Biochemist: The target is a DUF1653 domain-containing protein, with this sequence: MQSLKKGIYRHYKGNLYHLMEIATHSETGEQLAIYRALYDDFGVWARPLAMFAETVTKDGKTFPRFALEKPLD

The starting antibody Fv is: VH: QVQLVQSGAEVKKPGSSVKVSCKASGYTFTDSAISWVRQAPGQGLEYLGIIYVQLDVANYNEKFKGRVTITADKSTSTAYMELSSLRSEDTAVYYCARTLWNPGIEDQIFDVWGQGTMVTVSS VL: DVVMTQSPLSLPVTLGQPASISCRSSQSLLDRHGNNNLYWFQQRPGQSPRRLIYKASNRDSGVPDRFSGSGSGTDFTLKISRVEAEDVGVYYCMQSLQLLYTFGQGTKLEIK

Backbone model:
Amino acid sequence: MQSLKKGIYRHYKGNLYHLMEIATHSETGEQLAIYRALYDDFGVWARPLAMFAETVTKDGKTFPRFALEKPLD
Amino acid sequence: QVQLVQSGAEVKKPGSSVKVSCKASGYTFTDSAISWVRQAPGQGLEYLGIIYVQLDVANYNEKFKGRVTITADKSTSTAYMELSSLRSEDTAVYYCARTLWNPGIEDQIFDVWGQGTMVTVSS
Amino acid sequence: DVVMTQSPLSLPVTLGQPASISCRSSQSLLDRHGNNNLYWFQQRPGQSPRRLIYKASNRDSGVPDRFSGSGSGTDFTLKISRVEAEDVGVYYCMQSLQLLYTFGQGTKLEIK
């Protein structure tokens, strides 16, 4: 399975994030999404890549939590 | 010494387009996002959209769907806002404002504004 | 969209007296970090907006200490302890919690 593309993602609630890197946790081997909010304080966050890539079910509809809007290299 | 300097007033006919410039100086332009806000005569402030300069990605108010385009030229440190299919209700002062983000320095949202550009749309 | 509602819309004040402007949001502006994503701007007649208060209660550099911001969640207040002639203008609140930043309607402060 191909890894997620780096770039600009839109959270289903409307805010934008920049997925900057996919890191490997040095102690556990888990892949982490390293991303920045493009609003508020522009904070940098890390979460398990699988959780970044997960879908949301709301009102009977399923869609990605973060949808790729623009790939960046 | 940080400044945003906008282009001069414009008088336009309905159906035409206007492109307003916003030249940045006194800081590193690519570290910023540039937002556009307008104010019709006697009215409040209305947000149009934003461009994240380094990423070259823009986000728009859906009210203006398809009519507004926001761009940036890194080589001249200038942001642009183009509004097409002009109507009389687009008569307003158009402002640019910056947002700067740096690790360790918070809260740079709309800390510097341009002087405003009057756009008049009349028959 | 987050709706911002100011009151009053018109605020005549006698010089030297206090003034108070209310701003309410349609949803909480508290983020995960405990910051209230609310800003106050002043627009003097014929001028561009100027930021006064960031994150609900922090004065910008160069803003007189007679200006103060308070509140949390959905209810916020801008206070001027002693109004001076230079304070004439329109005051706007704005939320930055969500990308479509939205402004209140504005409060026009005038000297009686």

Structural biologist: All structures and binding effects here are computational predictions, not experimental measurements.

Biochemist: Numbering each chain sequentially, with H: for heavy, L: for light and no prefix for the target, what does H:L55→I do?

Structural biologist: This CDR-H2 leucine rests against I8, H18, L38 and L72. Predicted affinity falls sharply, so the starting design remains the running best. The candidate cannot be placed reliably on the target, leaving its contacts unknown. Perhaps isoleucine, which branches closer to the backbone, fits this largely hydrophobic patch poorly.

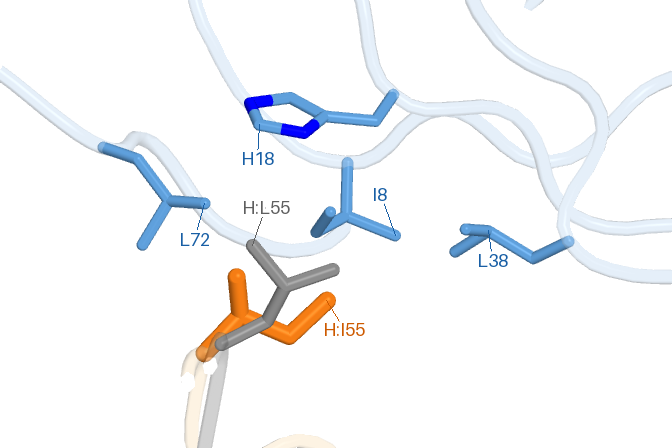
H:L55→I beside I8, H18, L38 and L72, with the old side chain gray, the new one orange and target residues blue. Only one of the repeated predictions is pictured each time, with dashes for its possible hydrogen bonds; some don't hold up in repeat predictions, and the text doesn't count them.

Biochemist: What about H:N102→G, in CDR-H3?

Structural biologist: The asparagine has no lasting contact with the target. The substitution is computed to be favorable and joins the running best. Glycine makes no consistent contact either, so the contacts don't explain the gain. Its backbone freedom may help the loop settle.

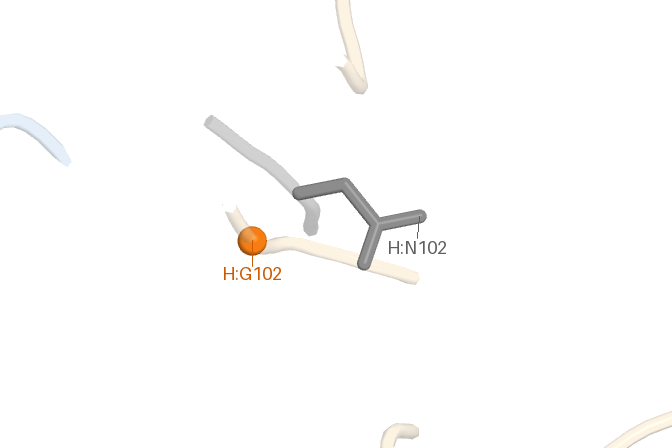
H:N102→G, with no target residue near enough to be drawn.

Biochemist: How does L:N37→M fare?

Structural biologist: This CDR-L1 asparagine hydrogen-bonds to D40. Predicted affinity rises, and methionine is carried forward. It gives up the hydrogen bond and lies against D40 instead. A longer, flexible side chain may fill the space better while costing less to strip of water.

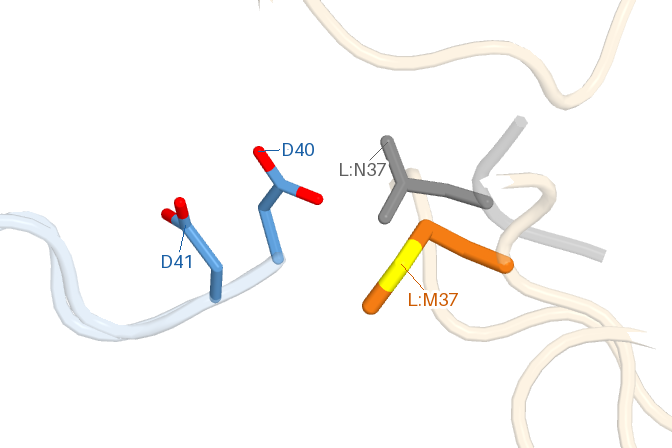
L:N37→M beside target D40 and D41.

Biochemist: And H:Y52→L, in CDR-H2?

Structural biologist: The tyrosine leans on L38 and F42 and hydrogen-bonds to the L38 backbone. Replacing it is computed to be strongly unfavorable, so it stays. No dependable binding arrangement emerges for this candidate. Leucine lacks both the aromatic ring and the hydroxyl, and either loss could matter.

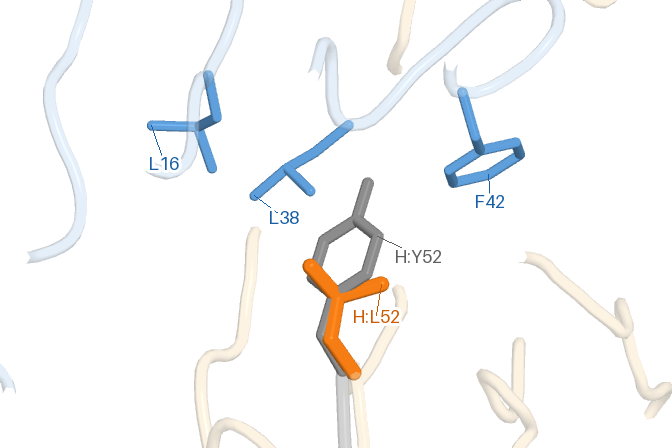
H:Y52→L with target L16, L38 and F42.

Biochemist: What happens with H:V57→W, in the same loop?

Structural biologist: Valine touches I8. With tryptophan, predicted affinity falls, and the running best stands. The large ring reaches I8, L16, E69 and K70, but K70 loses its hydrogen bond with the H:L55 backbone and its salt bridge with H:D56. The added bulk seems to displace interactions worth more than those it makes.

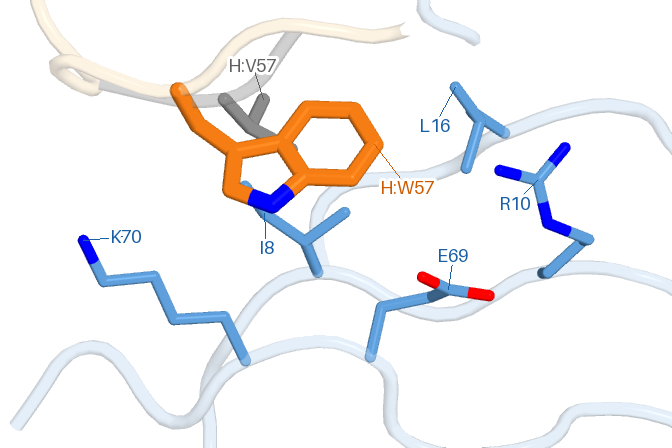
H:V57→W among target I8, R10, L16, E69 and K70.

Biochemist: What does H:W101→L do in CDR-H3?

Structural biologist: The tryptophan lies against R36 and F42. There is a large fall in predicted affinity, so tryptophan is retained. Leucine still meets F42 but no longer reaches R36. The broad indole probably suits this spot because it can span an arginine and an aromatic ring together.

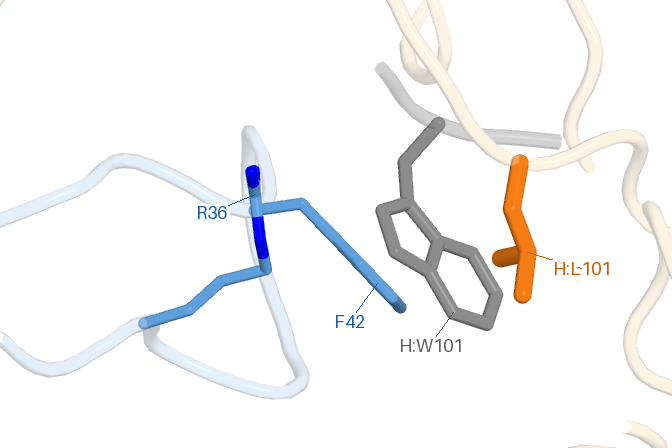
H:W101→L next to target R36 and F42.

Biochemist: How about L:D31→N, in CDR-L1?

Structural biologist: The aspartate touches D40, putting its negative charge near both D40 and D41. This substitution is computed to be favorable, and the candidate becomes the running best. Asparagine keeps the contact with D40 and adds a hydrogen bond to it. It likely relieves repulsion while supplying a donor in almost the same shape.

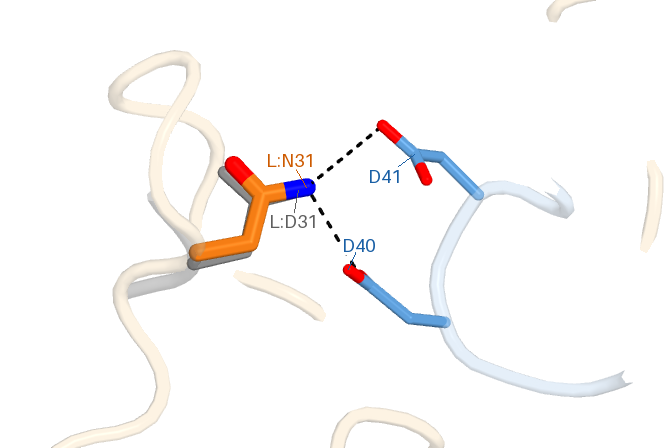
L:D31→N near target D40 and D41.

Biochemist: What comes of L:L97→V?

Structural biologist: This CDR-L3 leucine only grazes Y39 and D40. Predicted affinity is essentially unchanged, and leucine stays. Valine makes the same marginal contacts, so there is presumably little to lose by shortening the side chain.

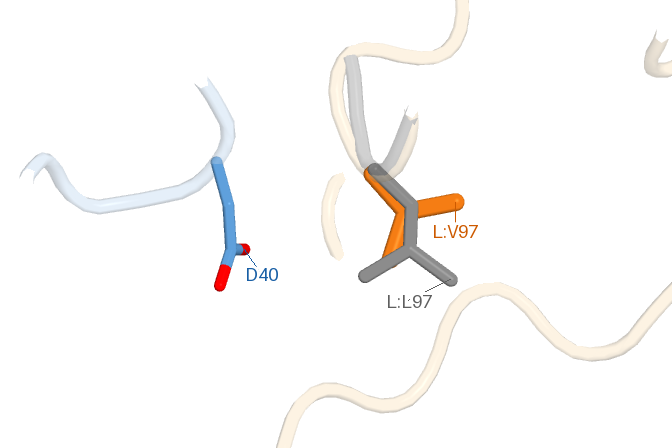
L:L97→V with target D40.

Biochemist: And L:L99→D, further along that loop?

Structural biologist: Here leucine nestles against N15, L16 and Y39, and its backbone hydrogen-bonds to N15. The change is computed to be unfavorable and is dropped. Aspartate retains only the Y39 contact. A short, charged group is probably a poor cover for the surface that leucine buries.

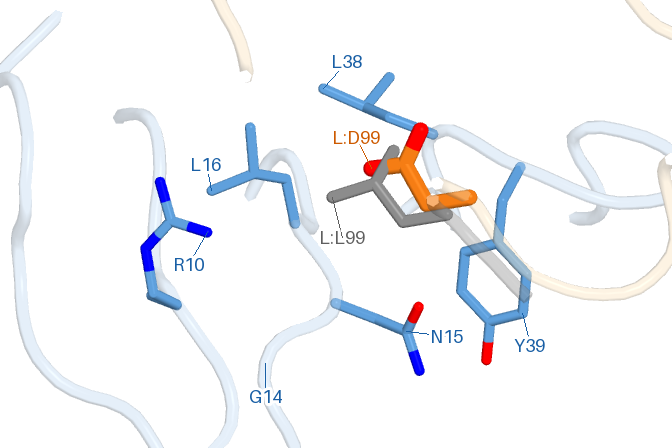
L:L99→D among target R10, G14, N15, L16, L38 and Y39.

Biochemist: What is the effect of L:S96→A?

Structural biologist: This CDR-L3 serine shares a backbone-to-backbone hydrogen bond with D40. The substitution is computed to be about neutral, so serine remains. Alanine makes the same bond, which suggests that the hydroxyl contributes little.

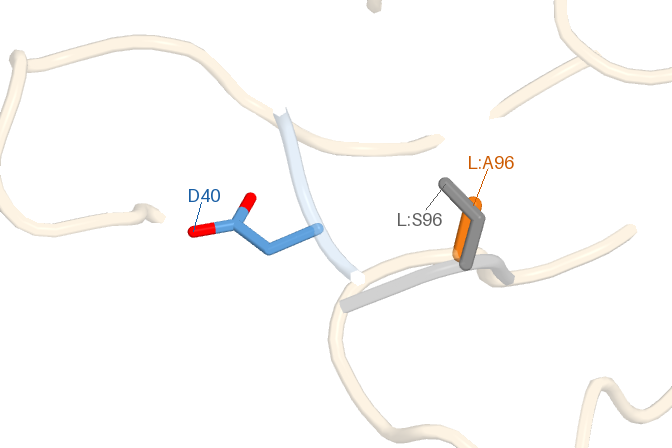
L:S96→A beside target D40.

Biochemist: How does L:H33→R turn out?

Structural biologist: The histidine, in CDR-L1, hydrogen-bonds to D41. Predicted affinity rises, and arginine enters the running best. It forms a salt bridge with D41, hydrogen-bonds to the V44 backbone and rests against W45. Elsewhere, H:V57 now touches K70 and L:M37 touches D41. Positive charge plausibly suits this acidic target loop, while arginine's length lets it reach the adjoining strand.

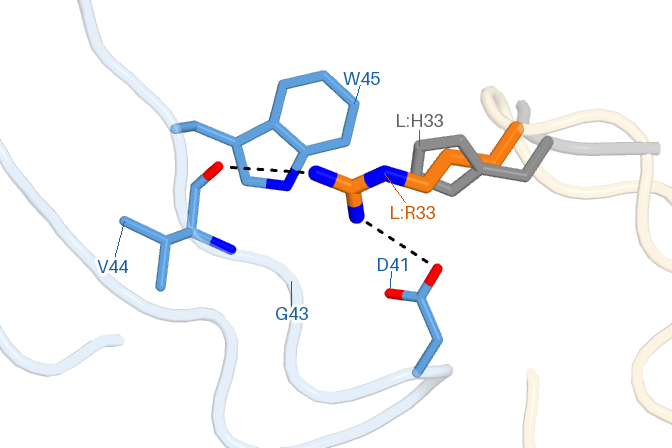
L:H33→R with target D41, G43, V44 and W45.

Biochemist: What about H:V57→D?

Structural biologist: In the running best, valine contacts I8 and K70. Aspartate is computed to be unfavorable and is not kept. It still touches I8, but loses the K70 contact and brings negative charge close to E69. Repulsion, together with a charge beside hydrophobic I8, is the likely cost.

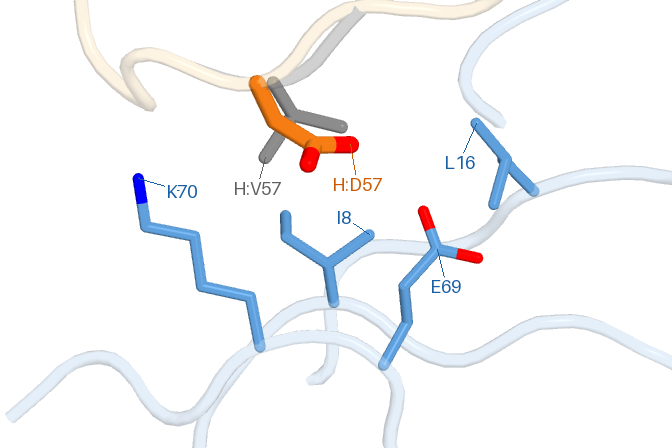
H:V57→D near target I8, L16, E69 and K70.

Biochemist: And L:L97→I?

Structural biologist: Leucine sits at the fringe of Y39 and D40. Predicted affinity holds about level, leaving the running best as it is. Isoleucine brushes those residues just as lightly. Taken with valine, this suggests that the exact aliphatic shape matters little here.

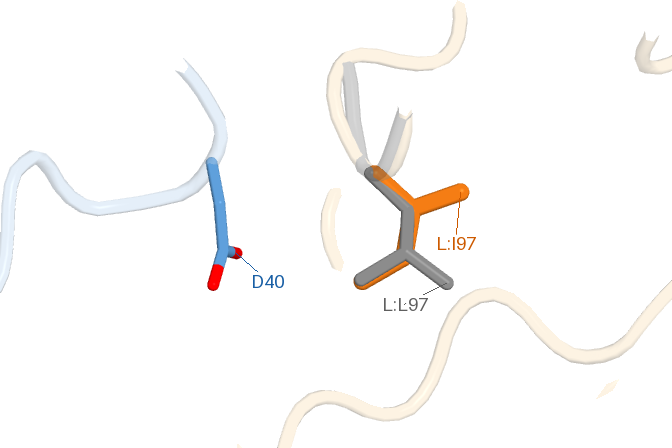
L:L97→I beside target D40.

Biochemist: What does H:W101→L do on the current running best?

Structural biologist: Tryptophan still spans R36 and F42. Predicted affinity falls again, though less steeply, and tryptophan stays. Leucine touches only F42. H:Q108 and H:I109 gain contact with F42, but H:Y52 loses it, H:V57 parts from K70, and L:R33 loses its bond to the V44 backbone. The neighbors may partly compensate around F42 without replacing the contact with R36.

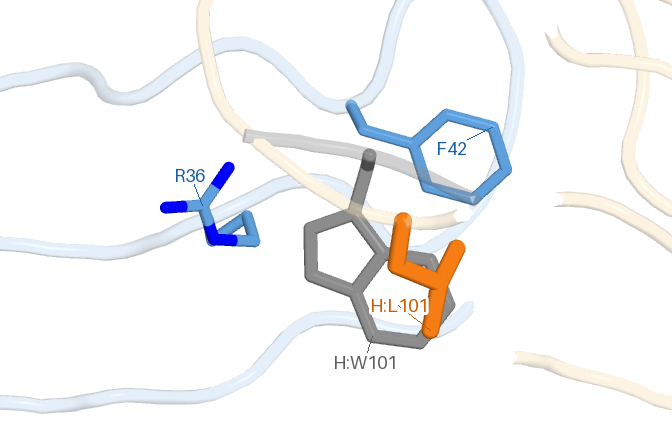
H:W101→L shown with target R36 and F42.

Biochemist: How does L:S96→G fare?

Structural biologist: Serine's link to D40 runs between their backbones. Predicted affinity scarcely moves, and serine is kept. Glycine preserves that hydrogen bond, while H:Q108 picks up a contact with D41. As with alanine, the main chain appears to do the work.

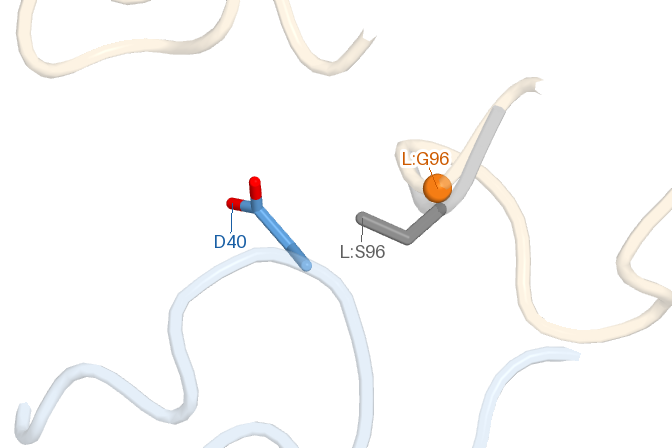
L:S96→G next to target D40.

Biochemist: What happens with H:Y52→I?

Structural biologist: Tyrosine contacts L38 and F42 and bonds to the L38 backbone. The substitution is computed to be unfavorable, so the running best stands. Isoleucine touches both residues but lacks the hydrogen bond. The contact of H:V57 with K70 and a hydrogen bond from L:N31 to D41 also disappear. With the leucine result, this suggests that hydrophobic contact alone cannot replace tyrosine.

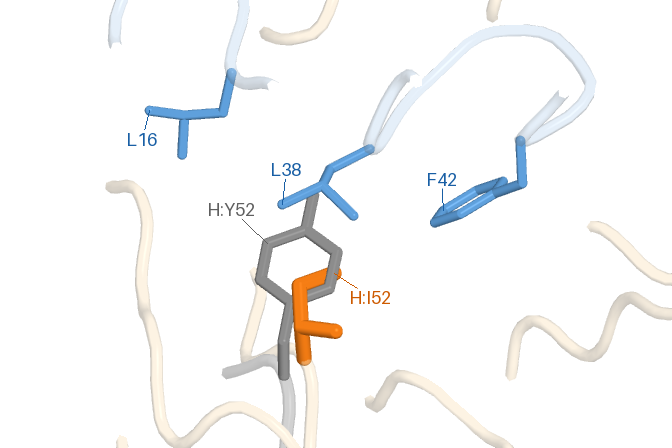
H:Y52→I beside target L16, L38 and F42.

Biochemist: And H:L55→N?

Structural biologist: Leucine now sits against I8, L38 and L72, with its backbone hydrogen-bonded to K70. Predicted affinity falls, and leucine remains. Asparagine keeps the backbone bond and touches I8 and L72, but loses L38. A polar amide probably suits this patch poorly, and the isoleucine result implies that shape matters too.

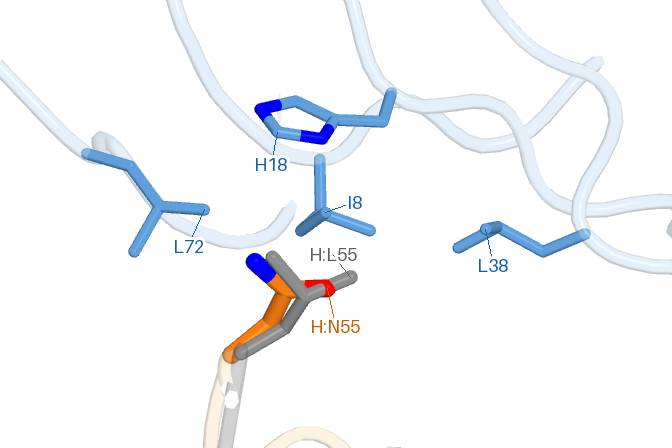
H:L55→N with target I8, H18, L38 and L72.

Biochemist: Which candidate is best overall?

Structural biologist: The one carrying H:N102→G/L:D31→N/L:H33→R/L:N37→M. Its predicted affinity is far above that of the starting design, and its interface is modelled with confidence. Its sequence is: VH: QVQLVQSGAEVKKPGSSVKVSCKASGYTFTDSAISWVRQAPGQGLEYLGIIYVQLDVANYNEKFKGRVTITADKSTSTAYMELSSLRSEDTAVYYCARTLWGPGIEDQIFDVWGQGTMVTVSS VL: DVVMTQSPLSLPVTLGQPASISCRSSQSLLNRRGNNMLYWFQQRPGQSPRRLIYKASNRDSGVPDRFSGSGSGTDFTLKISRVEAEDVGVYYCMQSLQLLYTFGQGTKLEIK

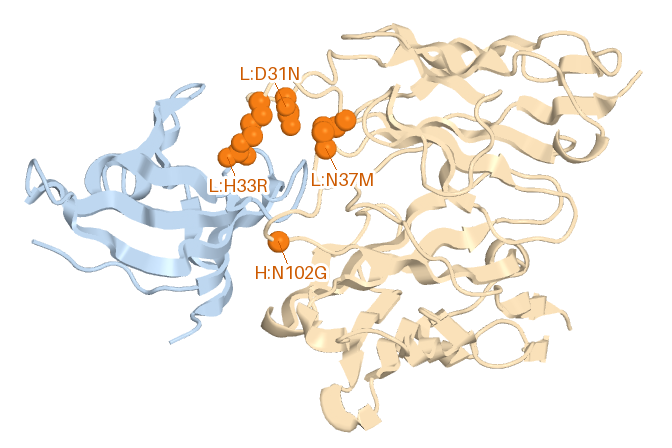
The whole final complex, with the target pale blue, the binder pale orange and the side chains that differ from the start as orange spheres.

Biochemist: So what does this target want from a binder?

Structural biologist: The predictions favor closely fitting hydrophobic and aromatic side chains over its nonpolar surface. That means leucine at H:55 against I8, L38 and L72, tyrosine at H:52 for L38 and F42, tryptophan at H:101 across R36 and F42, and leucine at L:99 against N15, L16 and Y39. A compact valine at H:57 appears to leave room for its neighbors' bonds to K70.

Around acidic D40 and D41, they favor a neutral hydrogen-bond donor at L:31, arginine at L:33 and methionine at L:37. Glycine is preferred to asparagine at H:102, for reasons the contacts don't reveal. L:96 tolerates small residues that keep its backbone bond, and L:97 accepts leucine, valine or isoleucine.

They disfavor negative charge near D40, D41 or E69, aspartate at L:99, a bulky ring at H:57, and aliphatic replacements for the aromatics at H:52 and H:101. At H:55, they argue against both a polar amide and a change as seemingly mild as isoleucine.